The target was thymidine kinase from Rhodothermus sp., an enzyme that phosphorylates thymidine. The site combined an arginine-rich helix and the loop following it with an adjacent patch of strands bearing aromatic side chains. All structures and binding effects described here came from computation, not measurement.

Target sequence: MPMEPLILRHGGSVGWIEVICGSMFSGKTEELIRRLRRAQIARQRVEVFKPRMDRRYSETDVVSHDENALRSTPVDSAEQILLLADSADVVGIDEAQFFDMTLVDVCQQLANDGKRVIVAGLDQEYMGRPLEPMPQFMAVAEYVTKLHAICAVCGAPANHSQRLTDEEGRVVLGAADRYEPRCRRCFQPPRPTSTSSLKAPAPAATAPRPELP

Starting sequence of the 70-residue minibinder: GLSRAAQHLLFLADLNWDKLGGLSEEDFEEFLKNIPDGDEEEQVQEFVDFFRKHGVSEEIIEELLREAEQ

Here is the predicted structure of the unmutated complex.
Amino acid sequence: MPMEPLILRHGGSVGWIEVICGSMFSGKTEELIRRLRRAQIARQRVEVFKPRMDRRYSETDVVSHDENALRSTPVDSAEQILLLADSADVVGIDEAQFFDMTLVDVCQQLANDGKRVIVAGLDQEYMGRPLEPMPQFMAVAEYVTKLHAICAVCGAPANHSQRLTDEEGRVVLGAADRYEPRCRRCFQPPRPTSTSSLKAPAPAATAPRPELP
Amino acid sequence: GLSRAAQHLLFLADLNWDKLGGLSEEDFEEFLKNIPDGDEEEQVQEFVDFFRKHGVSEEIIEELLREAEQ
């Protein structure tokens, strides 16, 4: 049987955007690394970025199991990624929920410049509301993979990050001590402020975000 | 390195892994390590040959190729 040749449709190469989203504990970073490692195995140039975190709380950077494989580069803004990823074939972005909406524009430009862009991030804050910029990425990306954890209460697929501590903590680091995965049935978000309404209340959204100096 | 269509096929194989008939990760990684440098048509043919060797149906191969053409 004759082979159907693959025909390029555009004179310039264009890339695409892949989104890996889901709750805490769903394995987003592990899936990002798995895809990037395969690109490296195929001899592609891979760059991985993450937002710069406050050093007072954590010194742990994401490090691949393979010493010659993947190192994440902390950045202070999405625009730095454009400069640092110029020579990359594949661009990974972890913890995308800590960037502002500029990251969406940056990834669109990288993809339009022919790069494979893989964005991993938390898609809901602790009250279960959508967490920018992930909804925008899910809308514009060619591919979306929503991962689920295992509910700590009943074992069903879980897409909520249940906060286990009192809300009085403004910033909570250290995922395993302060959160657990829960399905819709078992999820118990904190009550909104005392005056509840029939309209969607304005949540006190305190998704962990790095503070700029 | 990989041409754009070959890069796309790599991702699509990964995305559709359960549909590829029990293809082993070890076999796929060995294949990726050994893809020869070449033009896009040559690399795409390497993927097609690999999928056929491992029992992937022609219908699935055609779907992957059609999507990678985008």

The target helix presented R34, R35, R38, I41 and A42, its loop R43 and Q44, and the strands W16, E18, R116 and Y143. Binder helix 1 spanned the strands and the helix, helix 2 lay against the target helix, and helix 4 reached target Y143. Each variant was made from the best design so far, called the reference, and compared with it.

R4A, near the start of binder helix 1, weakened predicted binding. The arginine had hydrogen-bonded to the backbone of target V14 and rested against V14 and W16, whereas alanine met only target G12. A methyl group has neither the reach nor the hydrogen-bond donors of arginine, which probably mattered more than the new contacts from binder A5 and E40 to target R9.

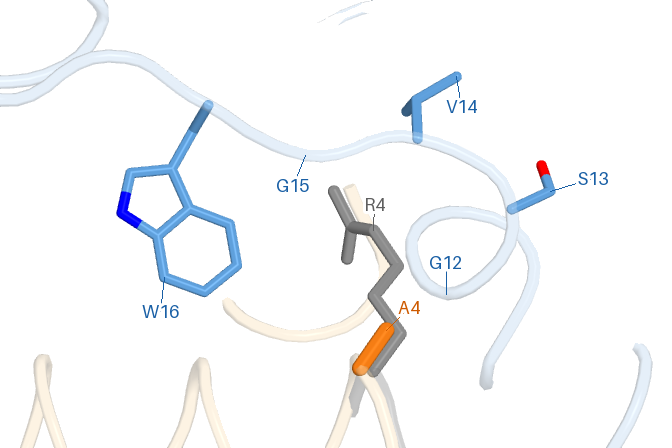
R4A beside target G12, S13, V14, G15 and W16, with the old side chain in gray, the new one in orange and target residues in blue. Dashes in these pictures mark polar contacts in a single prediction; the discussion ignores those that don't recur across predictions.

With P36V+E69L, computed binding stayed about level. Binder position 36, in the loop after helix 2, only grazed target R43 as either residue. In helix 4, position 69 traded contact with target I7 for contact with R9, including a hydrogen bond between backbones, which needs no particular side chain. The starting design remained the reference.

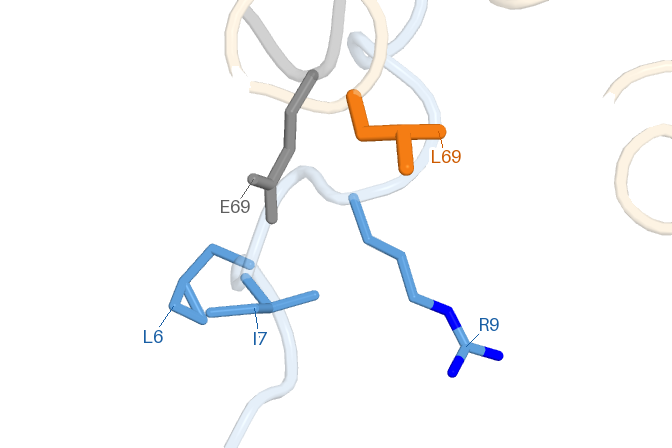
E69L with target L6, I7 and R9.

P36V alone left predicted binding essentially unchanged. The proline's marginal contact with target R43 gave way to no lasting contact for valine, suggesting that this loop side chain contributed little to the interface.

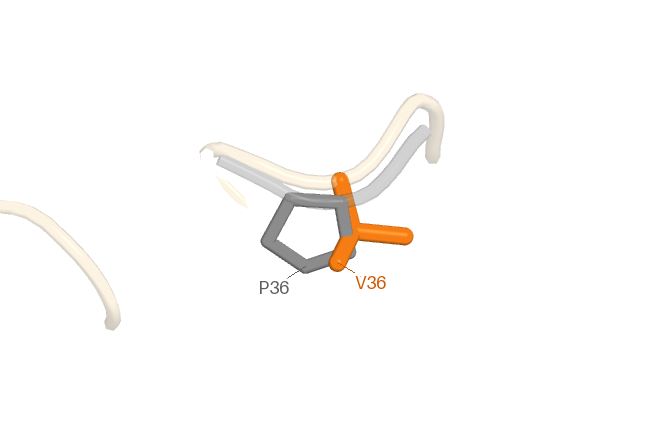
P36V, with no target residue near enough to be drawn.

Computed binding went down with Q7M+F11V+D14L, all in helix 1. Methionine kept the contacts with target W16 and R116 but lost Q44, and valine no longer reached target Y143. Leucine lay against target R35 and R38 without the salt bridges that aspartate had made to R34 and R38. Putting a hydrocarbon in place of an acid among arginines was a plausible cost, but the binder also shifted on the target, and no mutation could be singled out.

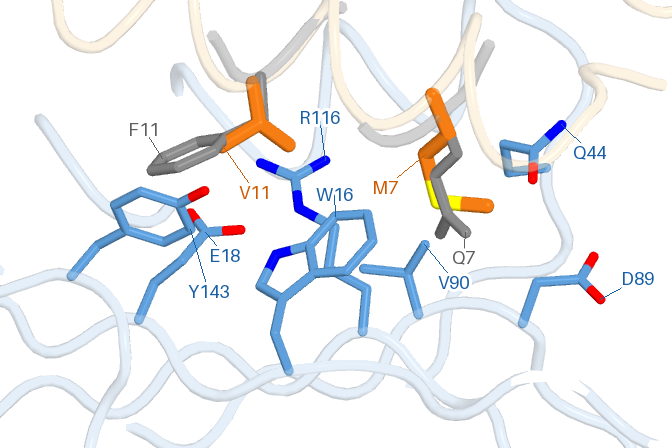
Q7M and F11V among target W16, E18, Q44, R116 and Y143.

E29D, in helix 2, made predicted binding stronger. The glutamate had formed a salt bridge with target R37; the aspartate paired with R38 instead and still touched I41. Binder L32 also gained contact with target R38. Since the charge was unchanged, the likely advantage was geometric: a side chain shorter by one methylene directed its carboxylate to an arginine that binder helices 1 and 2 already surrounded. This variant became the reference.

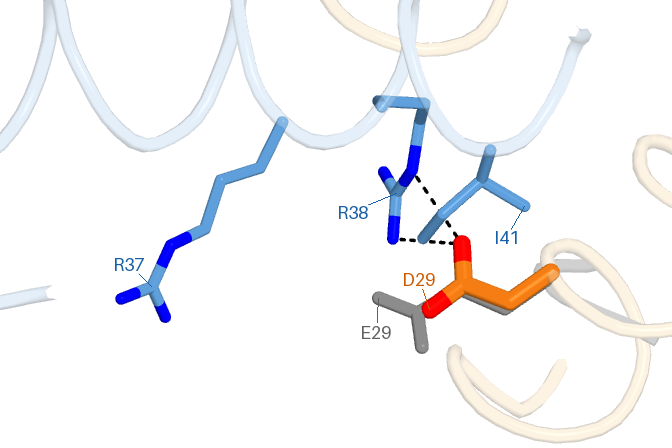
E29D with target R37, R38 and I41.

E69Q made no appreciable difference to computed binding. In this reference, neither glutamate nor glutamine at the end of helix 4 held a steady contact with the target, so the charge there appeared dispensable. The mutation was not kept.

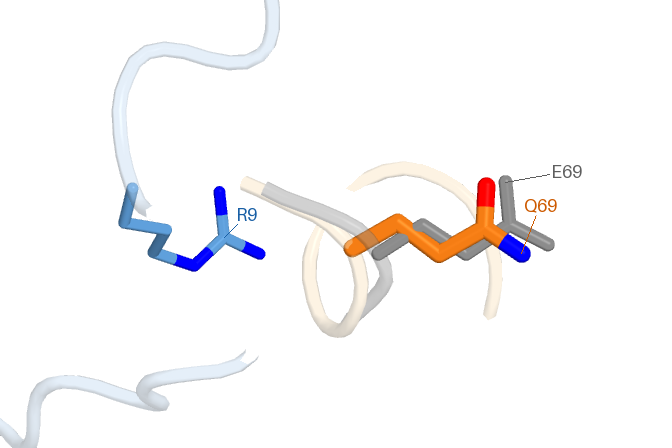
E69Q near target R9.

Predicted binding was weaker with E67I. This helix 4 glutamate had both leaned against target Y143 and hydrogen-bonded to it, while isoleucine scarcely reached the tyrosine. Binder L10 and F11 also lost their contacts with target R38 and W16, respectively. A tyrosine offers a hydroxyl as well as a ring, and from this position a polar partner seemed to suit it better than a hydrophobic one.

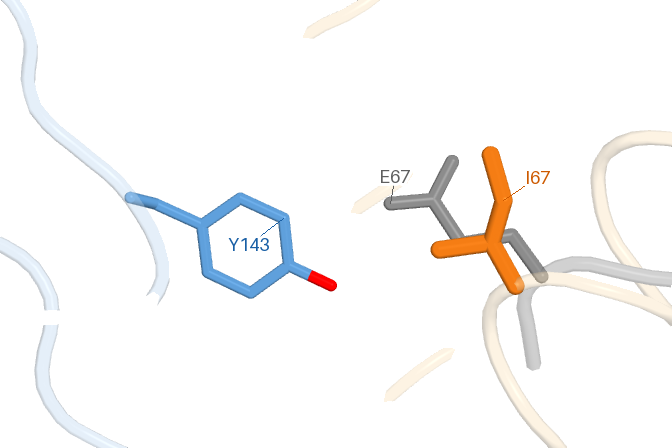
E67I next to target Y143.

For E25D+E69L, computed binding went up slightly. Aspartate at binder position 25, in helix 2, kept the salt bridge to target R38, and position 69 had no persistent target contact before or after. The contacts did not explain the small gain or reveal which mutation produced it. Both were carried into the new reference.

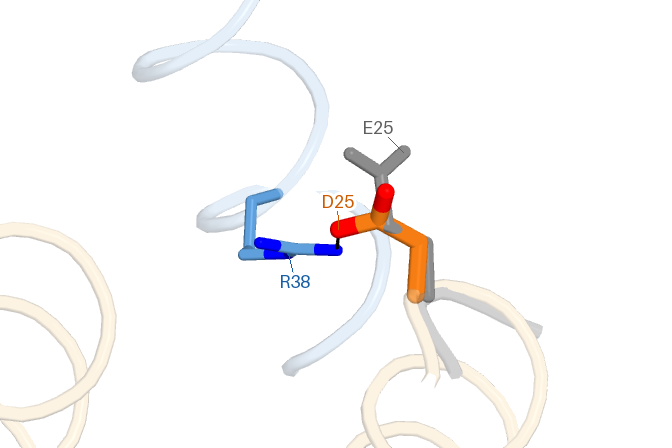
E25D beside target R38.

L65V left predicted binding about where it was. Neither side chain at this helix 4 position engaged the target steadily, consistent with a site outside the interface, and the reference kept its leucine.

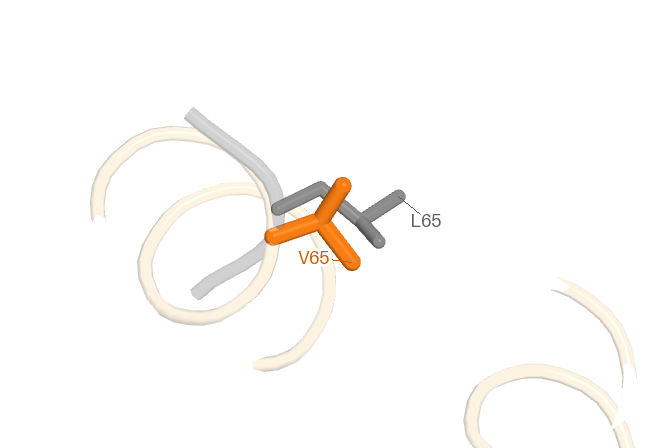
L65V, with no target residue within drawing distance.

The helix 1 pair L10E+F11Y had little effect on computed binding. Glutamate retained the contact with target R38 and added a salt bridge to R116. Tyrosine stayed against target E18, R116 and Y143 while exchanging W16 for R35. An added salt bridge thus brought no net benefit, perhaps because stripping water from charged groups has a cost, or because the two mutations offset each other. Neither was kept.

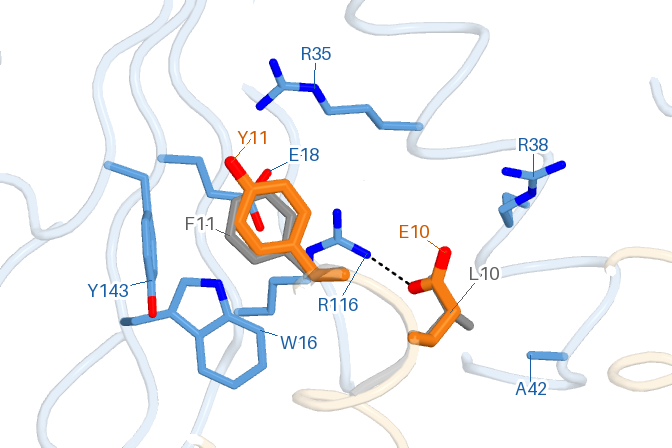
L10E and F11Y among target W16, E18, R35, R38, R116 and Y143.

F28Q+K33D, in helix 2, made predicted binding far weaker. The phenylalanine had lain against target R38, and glutamine replaced that contact with a hydrogen bond. Aspartate at binder position 33 kept the backbone hydrogen bond to target R43 and added a salt bridge to it. Meanwhile, binder D29 lost its salt bridge to target R38, and binder L15 lost contact with target Y143. An aromatic ring can support an arginine's flat guanidinium group, so removing it may have unsettled the arrangement around R38, although the two mutations were not tested separately.

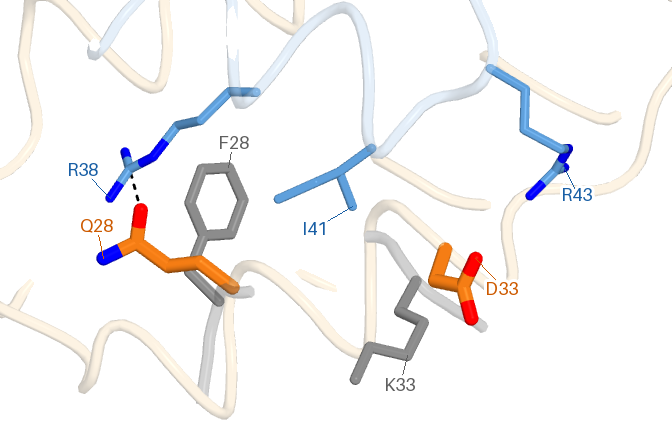
F28Q and K33D with target R38, I41 and R43.

When R4A was made in the current reference, computed binding went down. The hydrogen bond to the backbone of target V14 disappeared, and alanine only brushed target S13 and W16. A new salt bridge between binder E40 and target R9 evidently did not compensate. As in the starting design, the arginine seemed useful for reaching the target backbone.

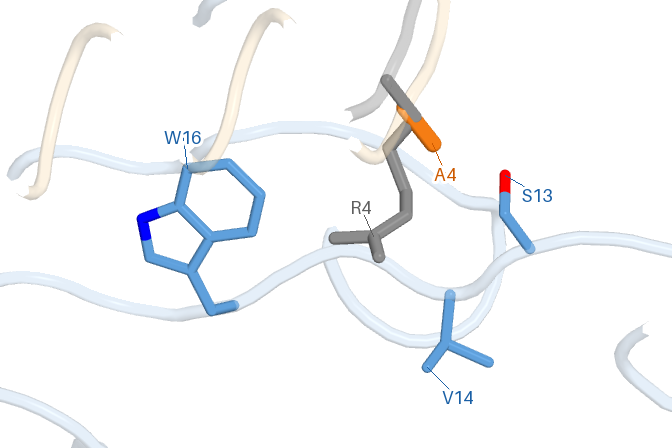
R4A near target S13, V14 and W16.

Predicted binding held steady with D25Q. The salt bridge from this helix 2 position to target R38 became a hydrogen bond, while binder R4 picked up contacts with target S13, G15 and W16. A neutral polar partner for R38 appeared adequate here, though the reference retained aspartate.

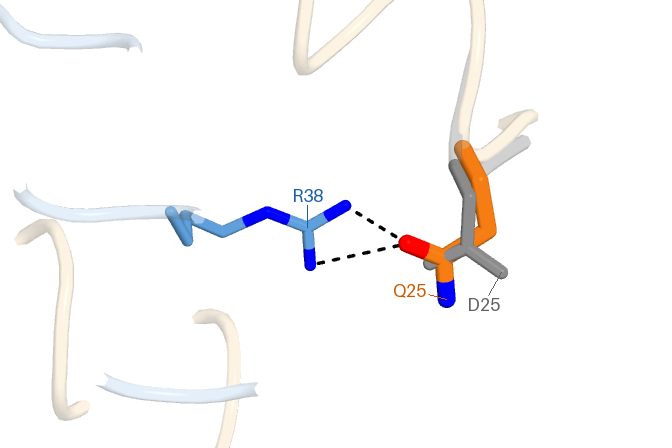
D25Q beside target R38.

With F11A+L15N+D18A, all in helix 1, computed binding went up. Alanine at binder position 11 still touched target W16 and R116 but gave up E18 and Y143. Asparagine at position 15 kept leucine's contact with target Y143, also met E18, and hydrogen-bonded to E18 and R35. Binder position 18 had no steady contact in either form. Nearby, binder D14 gained a salt bridge to target R116 and contact with R35, and binder W17 settled against target R38.

Removing the bulky ring may have let polar side chains reach this charged patch, where an amide can donate a hydrogen bond to glutamate and accept one from arginine. The gain could only be assigned to the set, and all three mutations entered the reference.

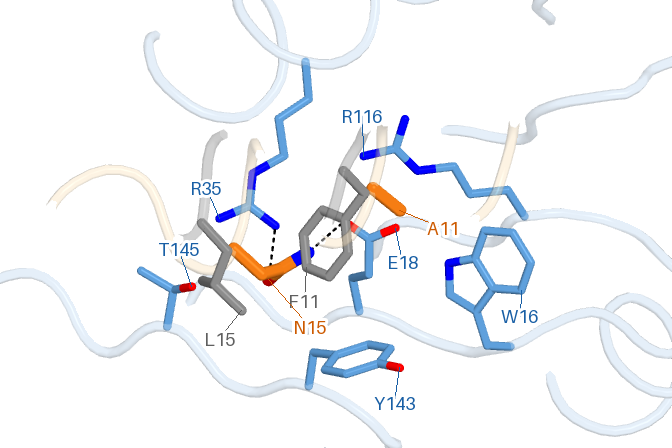
F11A and L15N among target W16, E18, R35, R116, Y143 and T145.

D37Q+V44K+E67V gave slightly weaker predicted binding. In the binder loop, glutamine lost the salt bridge that D37 had made to target R43. In helix 4, valine lost the hydrogen bond to target Y143 and most of the contact with it. Position 44, in helix 3, stayed out of the interface. Either lost polar interaction could have contributed, and the change at position 67 echoed E67I.

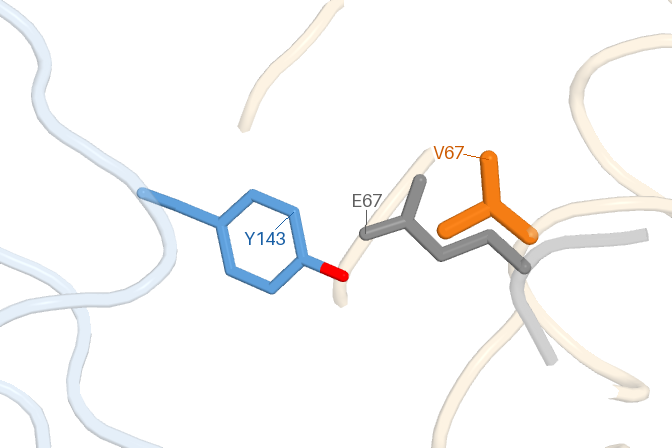
E67V next to target Y143.

Computed binding was about the same for D14Q+K33Y. Binder position 14 gave up its salt bridges to target R34, R38 and R116, but glutamine hydrogen-bonded to R116 and the backbone of R34 while lying against R35 and R38. Hydrogen bonds may therefore have stood in for charge pairing. Binder position 33 held target R43 through its own backbone, which tyrosine did just as lysine had. The reference was unchanged.

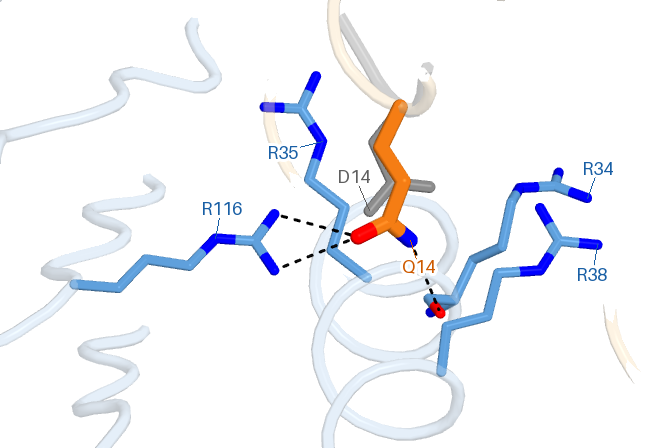
D14Q among target R34, R35, R38 and R116.

A11E+D29W+L32Q sent computed binding sharply down. The binder could not be placed reliably on the target, so no new contacts could be read. In the reference, binder A11 had touched target W16 and R116, binder D29 had paired with target R38, and binder L32 had covered target R38 and A42. The variant put an acid near target E18, replaced a salt-bridging residue with a large ring, and made a hydrophobic contact polar. Any of these might have disrupted the interface.

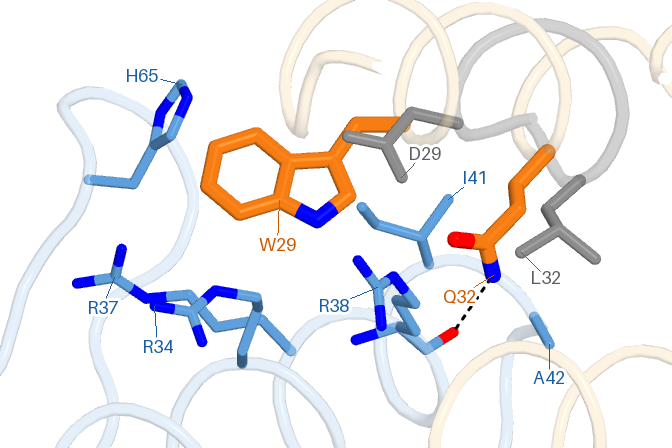
D29W and L32Q with target R34, R37, R38, I41 and A42.

Predicted binding was much weaker with L2W+D14Y. In the binder's opening loop, tryptophan stayed on target A42 and hydrogen-bonded to its backbone, but lost Q44. Tyrosine at position 14 touched only target R38, forfeiting the salt bridges to R34, R38 and R116, and binder N15 lost its hydrogen bond to target E18. Given that glutamine had been tolerated at position 14, a poor fit of the ring among the arginines seemed likelier than loss of charge alone, though the tryptophan may have shared responsibility.

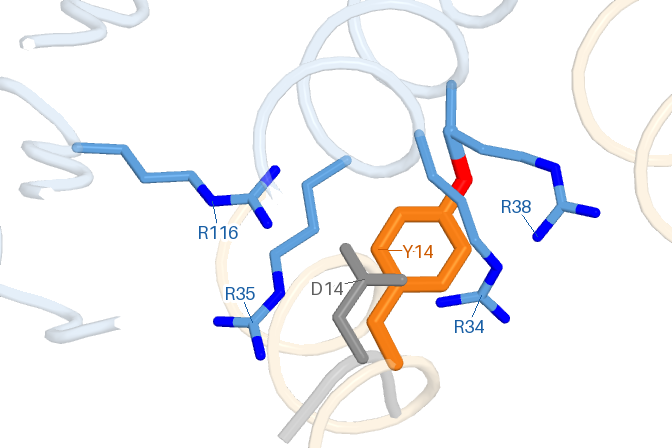
D14Y among target R34, R35, R38 and R116.

R4A+A5I+A11F, in helix 1, produced no clear change in computed binding. Binder position 4 lost its backbone partner, by now target G114, while isoleucine at position 5 found target L8. The restored phenylalanine regained target E18 and Y143, but binder D14 lost target R35 and R116, and binder N15 lost its hydrogen bond to target E18. This fitted the idea that the ring and the polar network competed for the same patch. Since R4A alone had twice been unfavorable, the new contacts may have balanced its loss, or the arginine may have mattered less in this reference. The variant was not adopted.

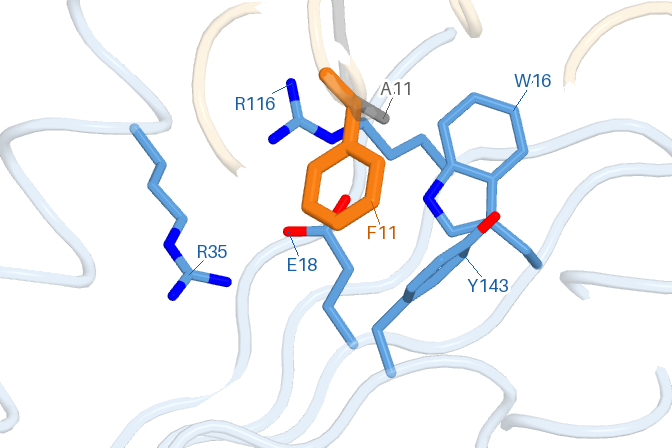
A11F with target W16, E18, R35, R116 and Y143.

The best design overall carried F11A+L15N+D18A+E25D+E29D+E69L. Its predicted binding was far stronger than that of the starting design, and its interface was modelled with confidence.

Final sequence: GLSRAAQHLLALADNNWAKLGGLSDEDFDEFLKNIPDGDEEEQVQEFVDFFRKHGVSEEIIEELLREALQ

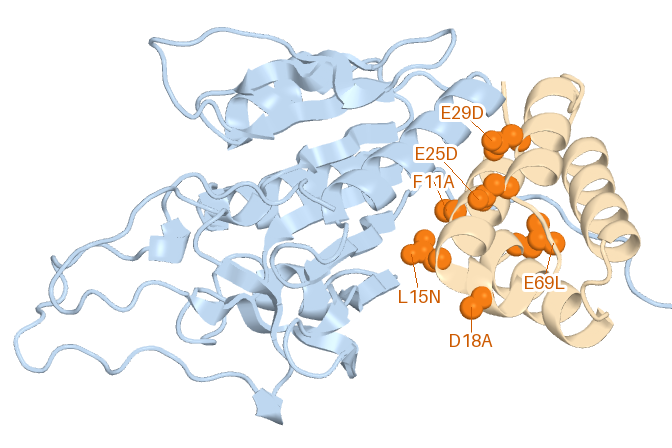
The whole final complex, with the target in pale blue, the binder in pale orange and side chains that differ from the start as orange spheres.

Taken together, the predictions favored a binder that surrounded target R38 with both short acids and hydrophobic side chains: aspartates at binder positions 14, 25 and 29, alongside L10, W17, F28 and L32. Aspartate over glutamate at 29 was the only gain traced to a single mutation, while glutamine was tolerated at 14 and 25. Against the target strands, they favored a small residue at 11 together with asparagine at 15, introduced along with alanine at 18. At the edges, the preferred design used binder R4 to reach the target backbone, binder H8 and E67 to hydrogen-bond to target Y143, and binder D37 with the nearby backbone to hold target R43. Binder positions 36, 65 and 69 were tolerant of the mutations tried.

The predictions argued against hydrophobic residues at binder position 67 and against trimming R4 on its own. Less certainly, because the mutations came in groups, they also disfavored leucine or tyrosine at 14, a bulky ring at 29, and polar replacements for F28 or L32.